The target is a DUF4250 domain-containing protein from Bacteroidales, possibly just one domain of it: MLPEIKGEKYMTVLPEDPMILFSFINTKLRDNYVSLDELCDDMHISKADLVAKLGSVGFEYNPQQNKFW

The starting binder is a nanobody (VHH): EVQLLESGGGEVQPGGSLRLSCAASGFTVSEYLMSWYRQAPGKQREWVSTIARDGATTYAESVKGRFTISRDNAKNTLYLQMSSLRAEDTAVYYCAALWNSKDSTDSRIYWGQGTLVTVKP

Predicted complex (target, then binder):
Amino acid sequence: MLPEIKGEKYMTVLPEDPMILFSFINTKLRDNYVSLDELCDDMHISKADLVAKLGSVGFEYNPQQNKFW
Amino acid sequence: EVQLLESGGGEVQPGGSLRLSCAASGFTVSEYLMSWYRQAPGKQREWVSTIARDGATTYAESVKGRFTISRDNAKNTLYLQMSSLRAEDTAVYYCAALWNSKDSTDSRIYWGQGTLVTVKP
């Protein structure tokens, strides 16, 4: 469960399940953010950690399409 | 039509071993992200292991070191080798395939019907 603190968004632990993580991030990029940097800044996620975790299962960020593939 | 058919479940003693198979049709297993999930009675479905399109493998901490995911591209089949089995490994095990579009945000997860693994106390 992602804890939510009043007035702030936090993702304190990235989901261990790569299918859930992939779906969650791509949905947010599609619907709420124009870039990965914006998503990571707003949600307080380490960009390096996110890229490494999705990269470990072969997904890479495409900035032209604003999604992982 | 995408289909996933699990087999190999059964009863086993604690500390025992079992190999699950997932025969795939309608797609090539090496082109999808392939995963195993499990669901114990009364619990939420839990991710177990994933093999990426390039062959890299990842595991949930609860099974790391005891389970090995693999695939046989010639037989279009996904495997889960389970060893050092424990009572908490008792569950219905499901094969899953993630399809995702290269050119859009579309994705879909296909599920098998499951195979029961029972680790006797």
């Amino acid at each position: 469960m992602l804890p939510e603190i009043k007035g702030e968004k936090y993702m304190t632990v990235l989901p261990e399940d790569p299918m859930i993580l992939f779906s969650f991030i791509n949905t947010k990029l599609r619907d709420n953010y124009v870039s990965l940097d914006e998503l990571c800044d707003d949600m307080h996620i380490s960009k390096a950690d996110l890229v490494a975790k999705l990269g470990s299962v072969g997904f890479e960020y495409n900035p032209q399409q604003n999604k992982f593939w | 039509e995408v289909q996933l058919l699990e087999s190999g479940g059964g009863e086993v003693q604690p500390g025992g071993s079992l190999r699950l198979s997932c025969a795939a049709s309608g797609f090539t297993v090496s082109e999808y992200l392939m995963s195993w999930y499990r669901q114990a009675p009364g619990k939420q479905r839990e991710w177990v292991s994933t093999i990426a399109r390039d062959g890299a493998t990842t595991y949930a901490e609860s099974v790391k070191g005891r389970f090995t995911i693999s695939r046989d591209n010639a037989k279009n089949t996904l495997y889960l080798q389970m060893s050092s089995l424990r009572a908490e490994d008792t569950a219905v095990y499901y094969c899953a395939a993630l399809w995702n579009s290269k050119d859009s945000t579309d994705s879909r997860i296909y599920w098998g019907q499951g195979t029961l693994v029972t680790v006797k106390p």

Every structure and binding outcome here is a computed prediction, not an experimental measurement. Numbering runs sequentially along each chain rather than by an antibody scheme.

The target's site combines helical residues, including Pro18, Met19, Phe22 and Val57, with loop residues such as Asp17 and Phe59 and a strand from Lys67 to Trp69. The binder's framework meets the stretch from Glu16 to Met19, CDR1 and CDR2 gather around Val57, and CDR3 reaches across Phe22 to the strand. Each trial edits the best design so far, called the reference, and is compared with it.

Is lysine in place of Ser104 an upgrade? This CDR3 serine makes a backbone hydrogen bond to the target's Lys67.

Result: No, a predicted downgrade. The variant cannot be placed confidently on the target, so its contacts are unknown. A positive charge beside Lys67 may be unwelcome.

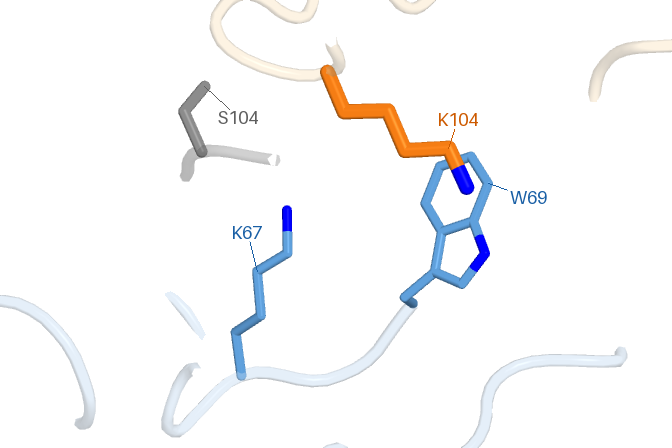
Lysine (orange) in place of Ser104 (gray), laid onto the reference pose, with the target's Lys67 and Trp69 (blue). Each close-up shows one of several predicted models, with close polar atoms joined by dashes; some don't hold up in repeat predictions, and the text doesn't count them.

Weaker or stronger: the binder with glutamate in place of Asp103? This CDR3 aspartate only grazes the target's Gln65 and Lys67.

Result: Neither, by prediction. Glutamate brushes the same pair, so the longer side chain probably carries the same charge to no new partner.

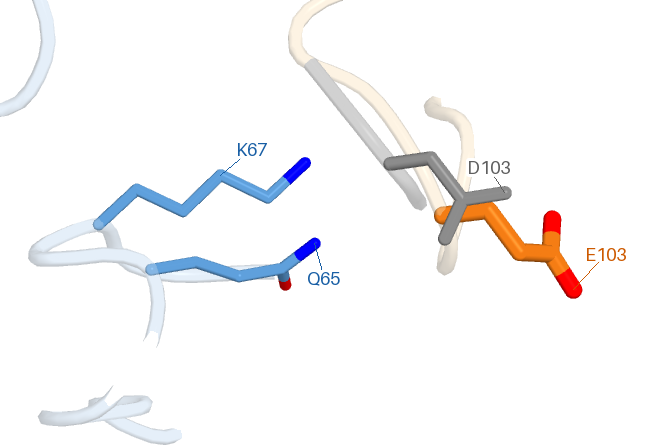
Glutamate in place of Asp103, with the target's Gln65 and Lys67.

Does the binder attach better with methionine in place of Ser107? This CDR3 serine hardly reaches the target's Phe22.

Result: No, it is predicted to attach about as before. Methionine rests against the target's Phe22 and Ser23, but a flexible chain may gain too little there to repay being held still.

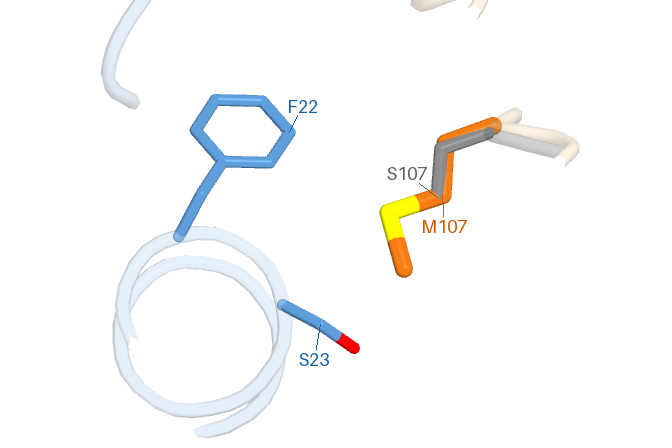
Methionine in place of Ser107, with the target's Phe22 and Ser23.

Is tryptophan in place of Ser107 an upgrade? We begin from the same faint contact with the target's Phe22.

Result: Yes, a predicted upgrade, and it becomes the reference. Tryptophan lies along the target helix over Phe22, Ser23, Asn26 and Thr27. Its broad, rigid ring probably covers that surface as neither serine nor methionine can. Elsewhere, the binder's Ala96 meets the target's Met19, and its Asn100 gains hydrogen bonds to the target strand. The binder's Glu61 also no longer sits close to the like charge of the target's Glu16.

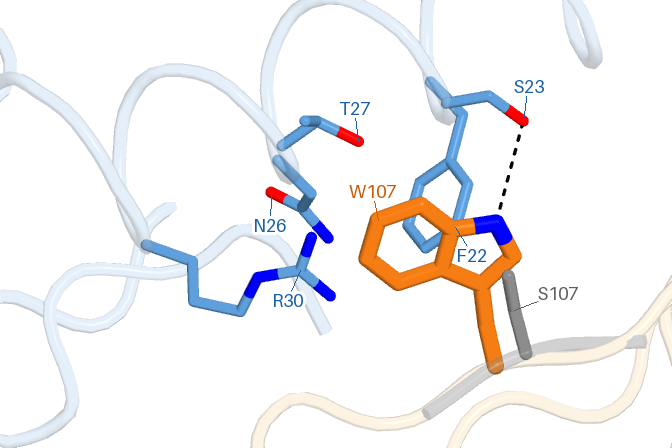
Tryptophan in place of Ser107, with the target's Phe22, Ser23, Asn26, Thr27 and Arg30.

Weaker or stronger: the binder with aspartate in place of Ser35 and lysine in place of Asp103? The serine, in CDR1, skims the target's Met19, while Asp103 skims its Gln65.

Result: Far weaker in the prediction, with no dependable bound structure. Burying a carboxylate beside nonpolar Met19 could be costly, as could reversing a charge near the target's Lys67. The two effects cannot be separated.

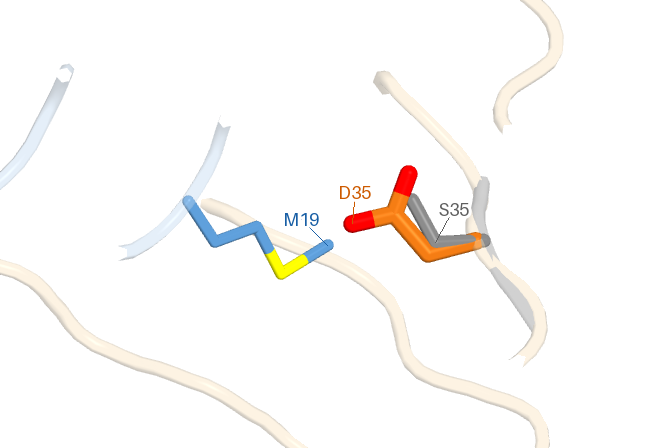
Aspartate in place of Ser35, laid onto the reference pose, with the target's Met19.

Can you say whether the binder attaches better with asparagine in place of Thr58 and isoleucine in place of Ser101? The CDR2 threonine leans on the target's Ser56 and Val57, and the CDR3 serine has a backbone hydrogen bond to its Lys67.

Result: No, it is predicted to attach far less well, and its placement is too uncertain to read contacts. Asparagine lacks threonine's methyl group, and branched isoleucine may strain the loop. Either edit, or both, could be responsible.

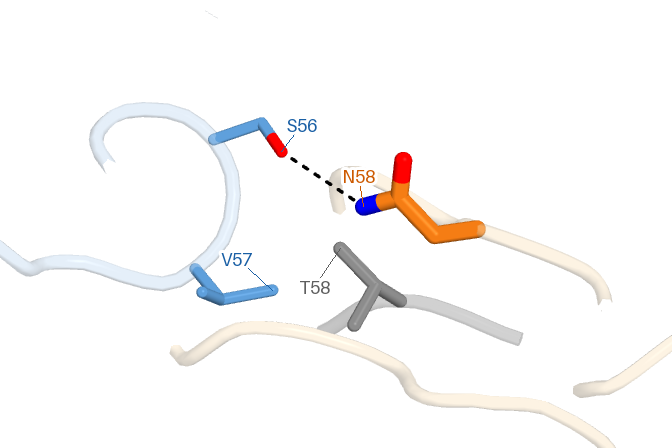
Asparagine in place of Thr58, with the target's Ser56 and Val57.

Is valine in place of Asn100, together with threonine in place of Trp107, an upgrade? The CDR3 asparagine touches the target's Phe22 and hydrogen bonds to its Lys67 and the backbone of Phe68. The tryptophan covers the helix.

Result: No, more of a sidegrade in the prediction. Valine nestles among the target's Phe22, Phe59 and Trp69, with a backbone hydrogen bond to Trp69, while threonine scarcely reaches Phe22. A gain at one position may be cancelling a loss at the other.

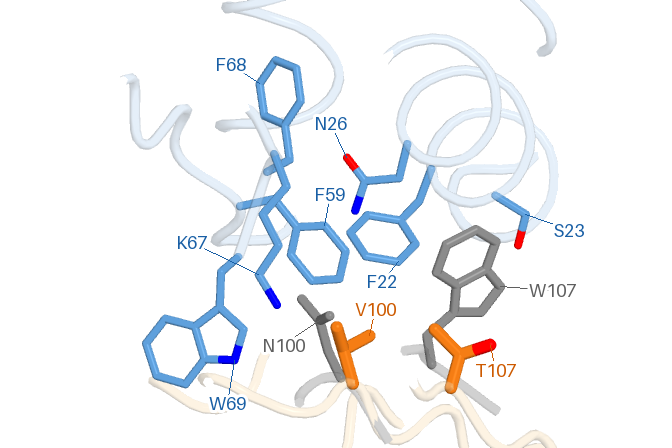
Valine in place of Asn100 and threonine in place of Trp107, with target residues including Phe22, Phe59 and Trp69.

Weaker or stronger: the binder with aspartate in place of Ser101? Recall this serine's backbone hydrogen bond to the target's Lys67.

Result: Neither, as modelled. That bond survives, and the binder's Lys102 gains a backbone bond to Lys67 while its Asn100 loses a bond there. No salt bridge appears, which may be why the negative charge adds nothing.

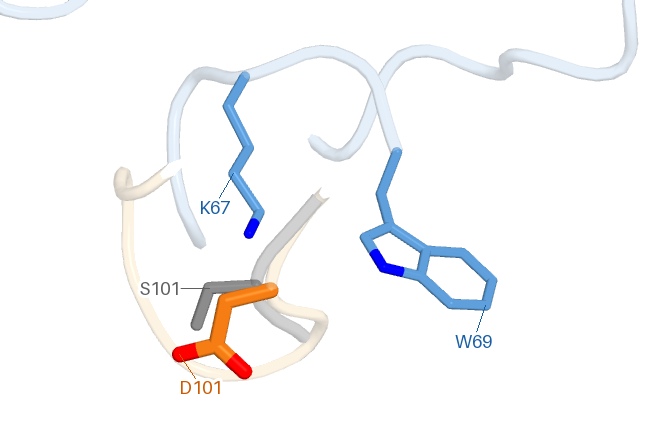
Aspartate in place of Ser101, with the target's Lys67 and Trp69.

Does the binder attach better with glutamate in place of Trp107? The ring lies over the target's Phe22, Ser23, Asn26 and Thr27.

Result: No, it is expected to attach less well. Glutamate only brushes Phe22, and the contacts that the binder's Ala96 and Asn100 gained alongside tryptophan disappear. This supports the inference that the helix favors broad, aromatic cover.

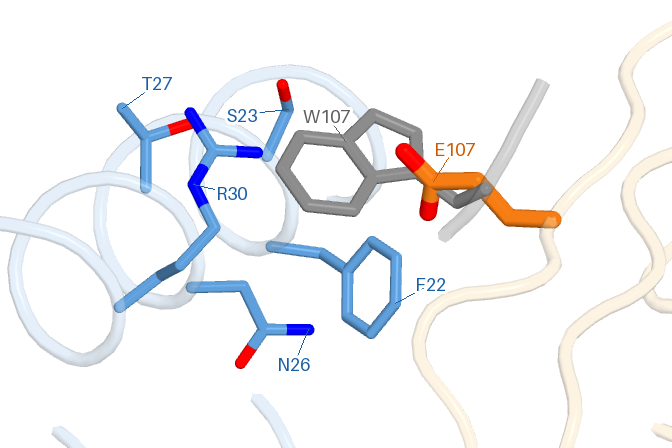
Glutamate in place of Trp107, with the target's Phe22, Ser23, Asn26, Thr27 and Arg30.

Is alanine in place of Thr105 an upgrade? This CDR3 threonine sits against the target's Arg30.

Result: No, a computed sidegrade. Alanine keeps the contact with Arg30, suggesting that threonine's hydroxyl and extra carbon contribute little.

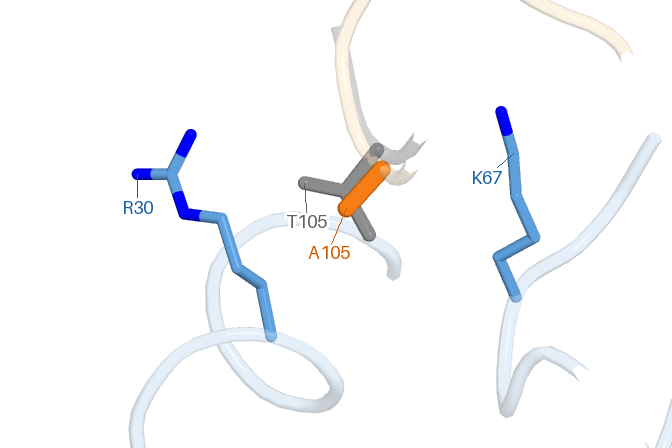
Alanine in place of Thr105, with the target's Arg30 and Lys67.

Weaker or stronger: the binder with tyrosine in place of Ser101? Again, the existing contact is a backbone hydrogen bond to the target's Lys67.

Result: Weaker, by prediction. The bond remains, and the contacts do not explain the loss. Perhaps the loop accommodates a bulky ring poorly.

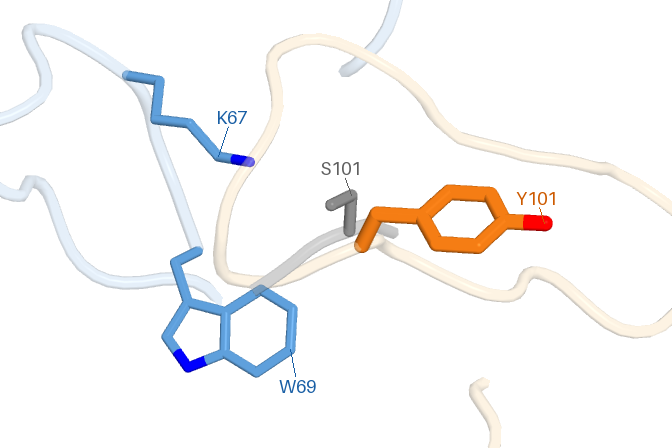
Tyrosine in place of Ser101, with the target's Lys67 and Trp69.

Would you expect better attachment with lysine in place of Ser101, at that same backbone link to the target's Lys67?

Result: No, modelled attachment is about as before. The link holds, though the binder's Asn100 loses its bond to the target's Phe68. With both lysine and aspartate tolerated, charge seems to matter little here.

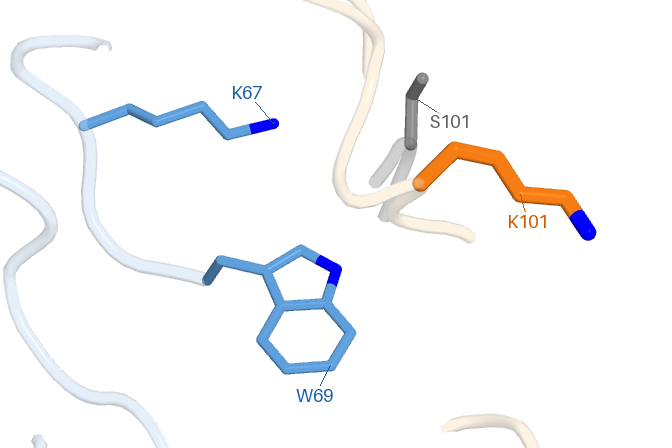
Lysine in place of Ser101, with the target's Lys67 and Trp69.

Is tryptophan in place of Thr105 an upgrade? The threonine's partner is still the target's Arg30.

Result: No, a predicted sidegrade. Tryptophan spreads over the target's Asn26, Leu29, Arg30, Asn66 and Lys67, but the binder's Asn100 loses its hydrogen bonds to the strand. The added surface may merely offset that loss, or this position may matter little, as alanine suggests.

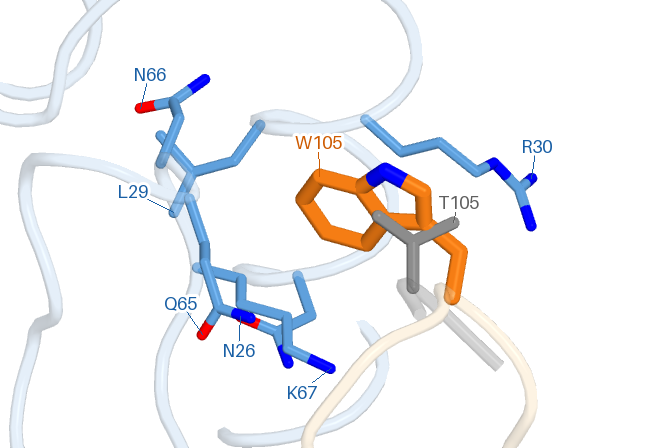
Tryptophan in place of Thr105, with target residues including Asn26, Leu29, Arg30 and Lys67.

Weaker or stronger: the binder with isoleucine in place of Asn100? The asparagine touches the target's Phe22 and hydrogen bonds to its Lys67 and Phe68.

Result: Neither, as computed. Isoleucine gives up those bonds and contacts the target's Phe22 and Phe59. Nearby backbone bonds shift: the binder's Ser101 and Lys102 lose theirs to the target's Lys67 and Gln65, while the binder's Asp103 gains one to Lys67. Better nonpolar contact may be offset by a disturbed loop.

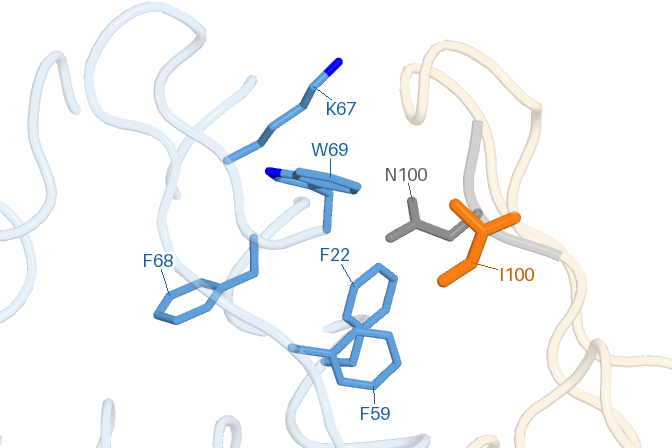
Isoleucine in place of Asn100, with the target's Phe22, Phe59, Lys67, Phe68 and Trp69.

Does the binder attach better with valine in place of Asn100 as the only edit? The asparagine starts with the same contacts to the target's Phe22, Lys67 and Phe68.

Result: Yes, it is predicted to attach far better, and this design, retaining Trp107, becomes the reference. Valine contacts the target's Phe22, Phe59 and Trp69 together. The binder's Arg53 also meets Phe59, and its Lys102 gains a backbone bond to the target's Lys67. One carbon smaller than isoleucine, valine probably fits this aromatic cluster without displacing the loop. The earlier paired trial now makes sense: losing Trp107 apparently cancels this gain.

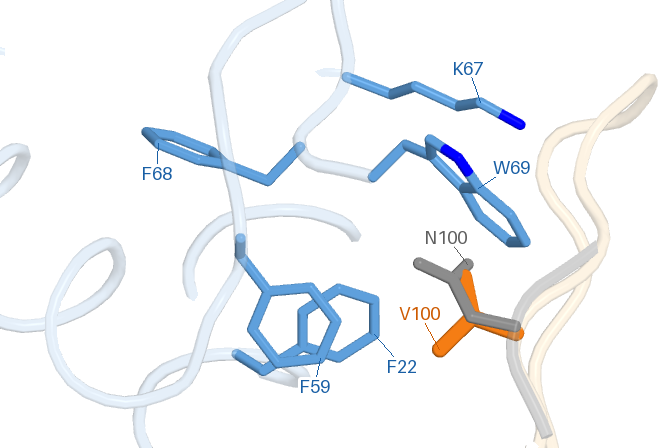
Valine in place of Asn100, with the target's Phe22, Phe59, Lys67, Phe68 and Trp69.

Is lysine in place of Thr58 an upgrade? In this reference, the CDR2 threonine only lightly touches the target's Ser56 and Val57.

Result: No, a large predicted downgrade, leaving no trustworthy pose. Such light contacts do not explain so large a loss. Threonine's compact, branched shape may matter locally, which would also fit the paired trial with asparagine here.

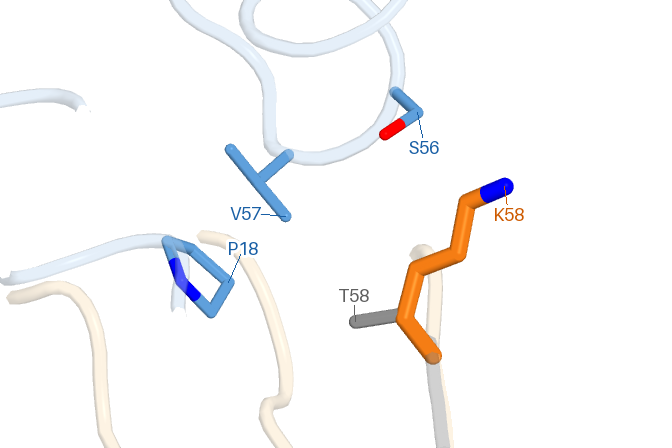
Lysine in place of Thr58, laid onto the reference pose, with the target's Pro18, Ser56 and Val57.

Weaker or stronger: the binder with asparagine in place of Asp54 and isoleucine in place of Thr57? Neither CDR2 residue has a consistent contact with the target.

Result: Stronger, by prediction, and both edits enter the reference. Asparagine grazes the target from Gly55 to Gly58, while isoleucine finds no lasting partner. The binder's Leu33 leaves the target's Val57, and its Glu61 loses a backbone bond to the target's Glu16. These contacts hardly explain the gain. Removing a charge or reshaping CDR2 might help, but neither edit can be credited alone.

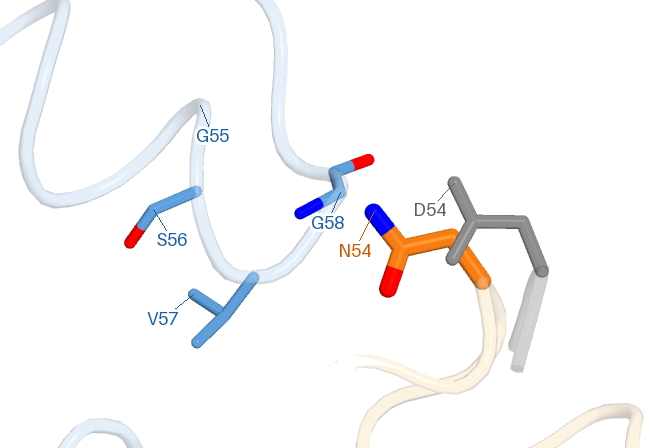
Asparagine in place of Asp54, with the target's Gly55, Ser56, Val57 and Gly58.

The best design overall carries Asn54, Ile57, Val100 and Trp107: EVQLLESGGGEVQPGGSLRLSCAASGFTVSEYLMSWYRQAPGKQREWVSTIARNGAITYAESVKGRFTISRDNAKNTLYLQMSSLRAEDTAVYYCAALWVSKDSTDWRIYWGQGTLVTVKP

It is predicted to bind far better than the starting design, with moderate confidence in the modelled interface.

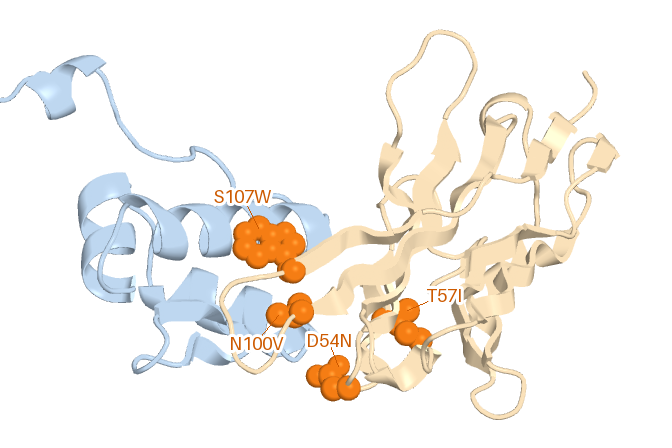
The whole final complex, with the target pale blue, the binder pale orange and side chains that differ from the start as orange spheres.

What, then, does this target want? The predictions favor a compact nonpolar side chain, valine, at binder position 100, among the target's Phe22, Phe59 and Trp69, and a broad aromatic one, tryptophan, at 107 against the helix. In CDR2 they favor keeping Thr58 and taking Asn54 and Ile57 together.

Around these, the binder's Leu33, Leu98 and Ile109 give the target's Met19 nonpolar company, framework Tyr37 and Trp47 meet the target's Asp17, and binder residues 101 to 104 form backbone hydrogen bonds in and beside the strand. The leucines, Ile109 and the framework contacts persist but remain untested by edits.

In the binder, the predictions argue against lysine at 58 or 104, tyrosine at 101, and glutamate or threonine at 107, and against pairing Asp35 with Lys103 or Asn58 with Ile101. Position 105 accepts small or large side chains without predicted benefit, so added contact seems to pay only where its shape suits the site.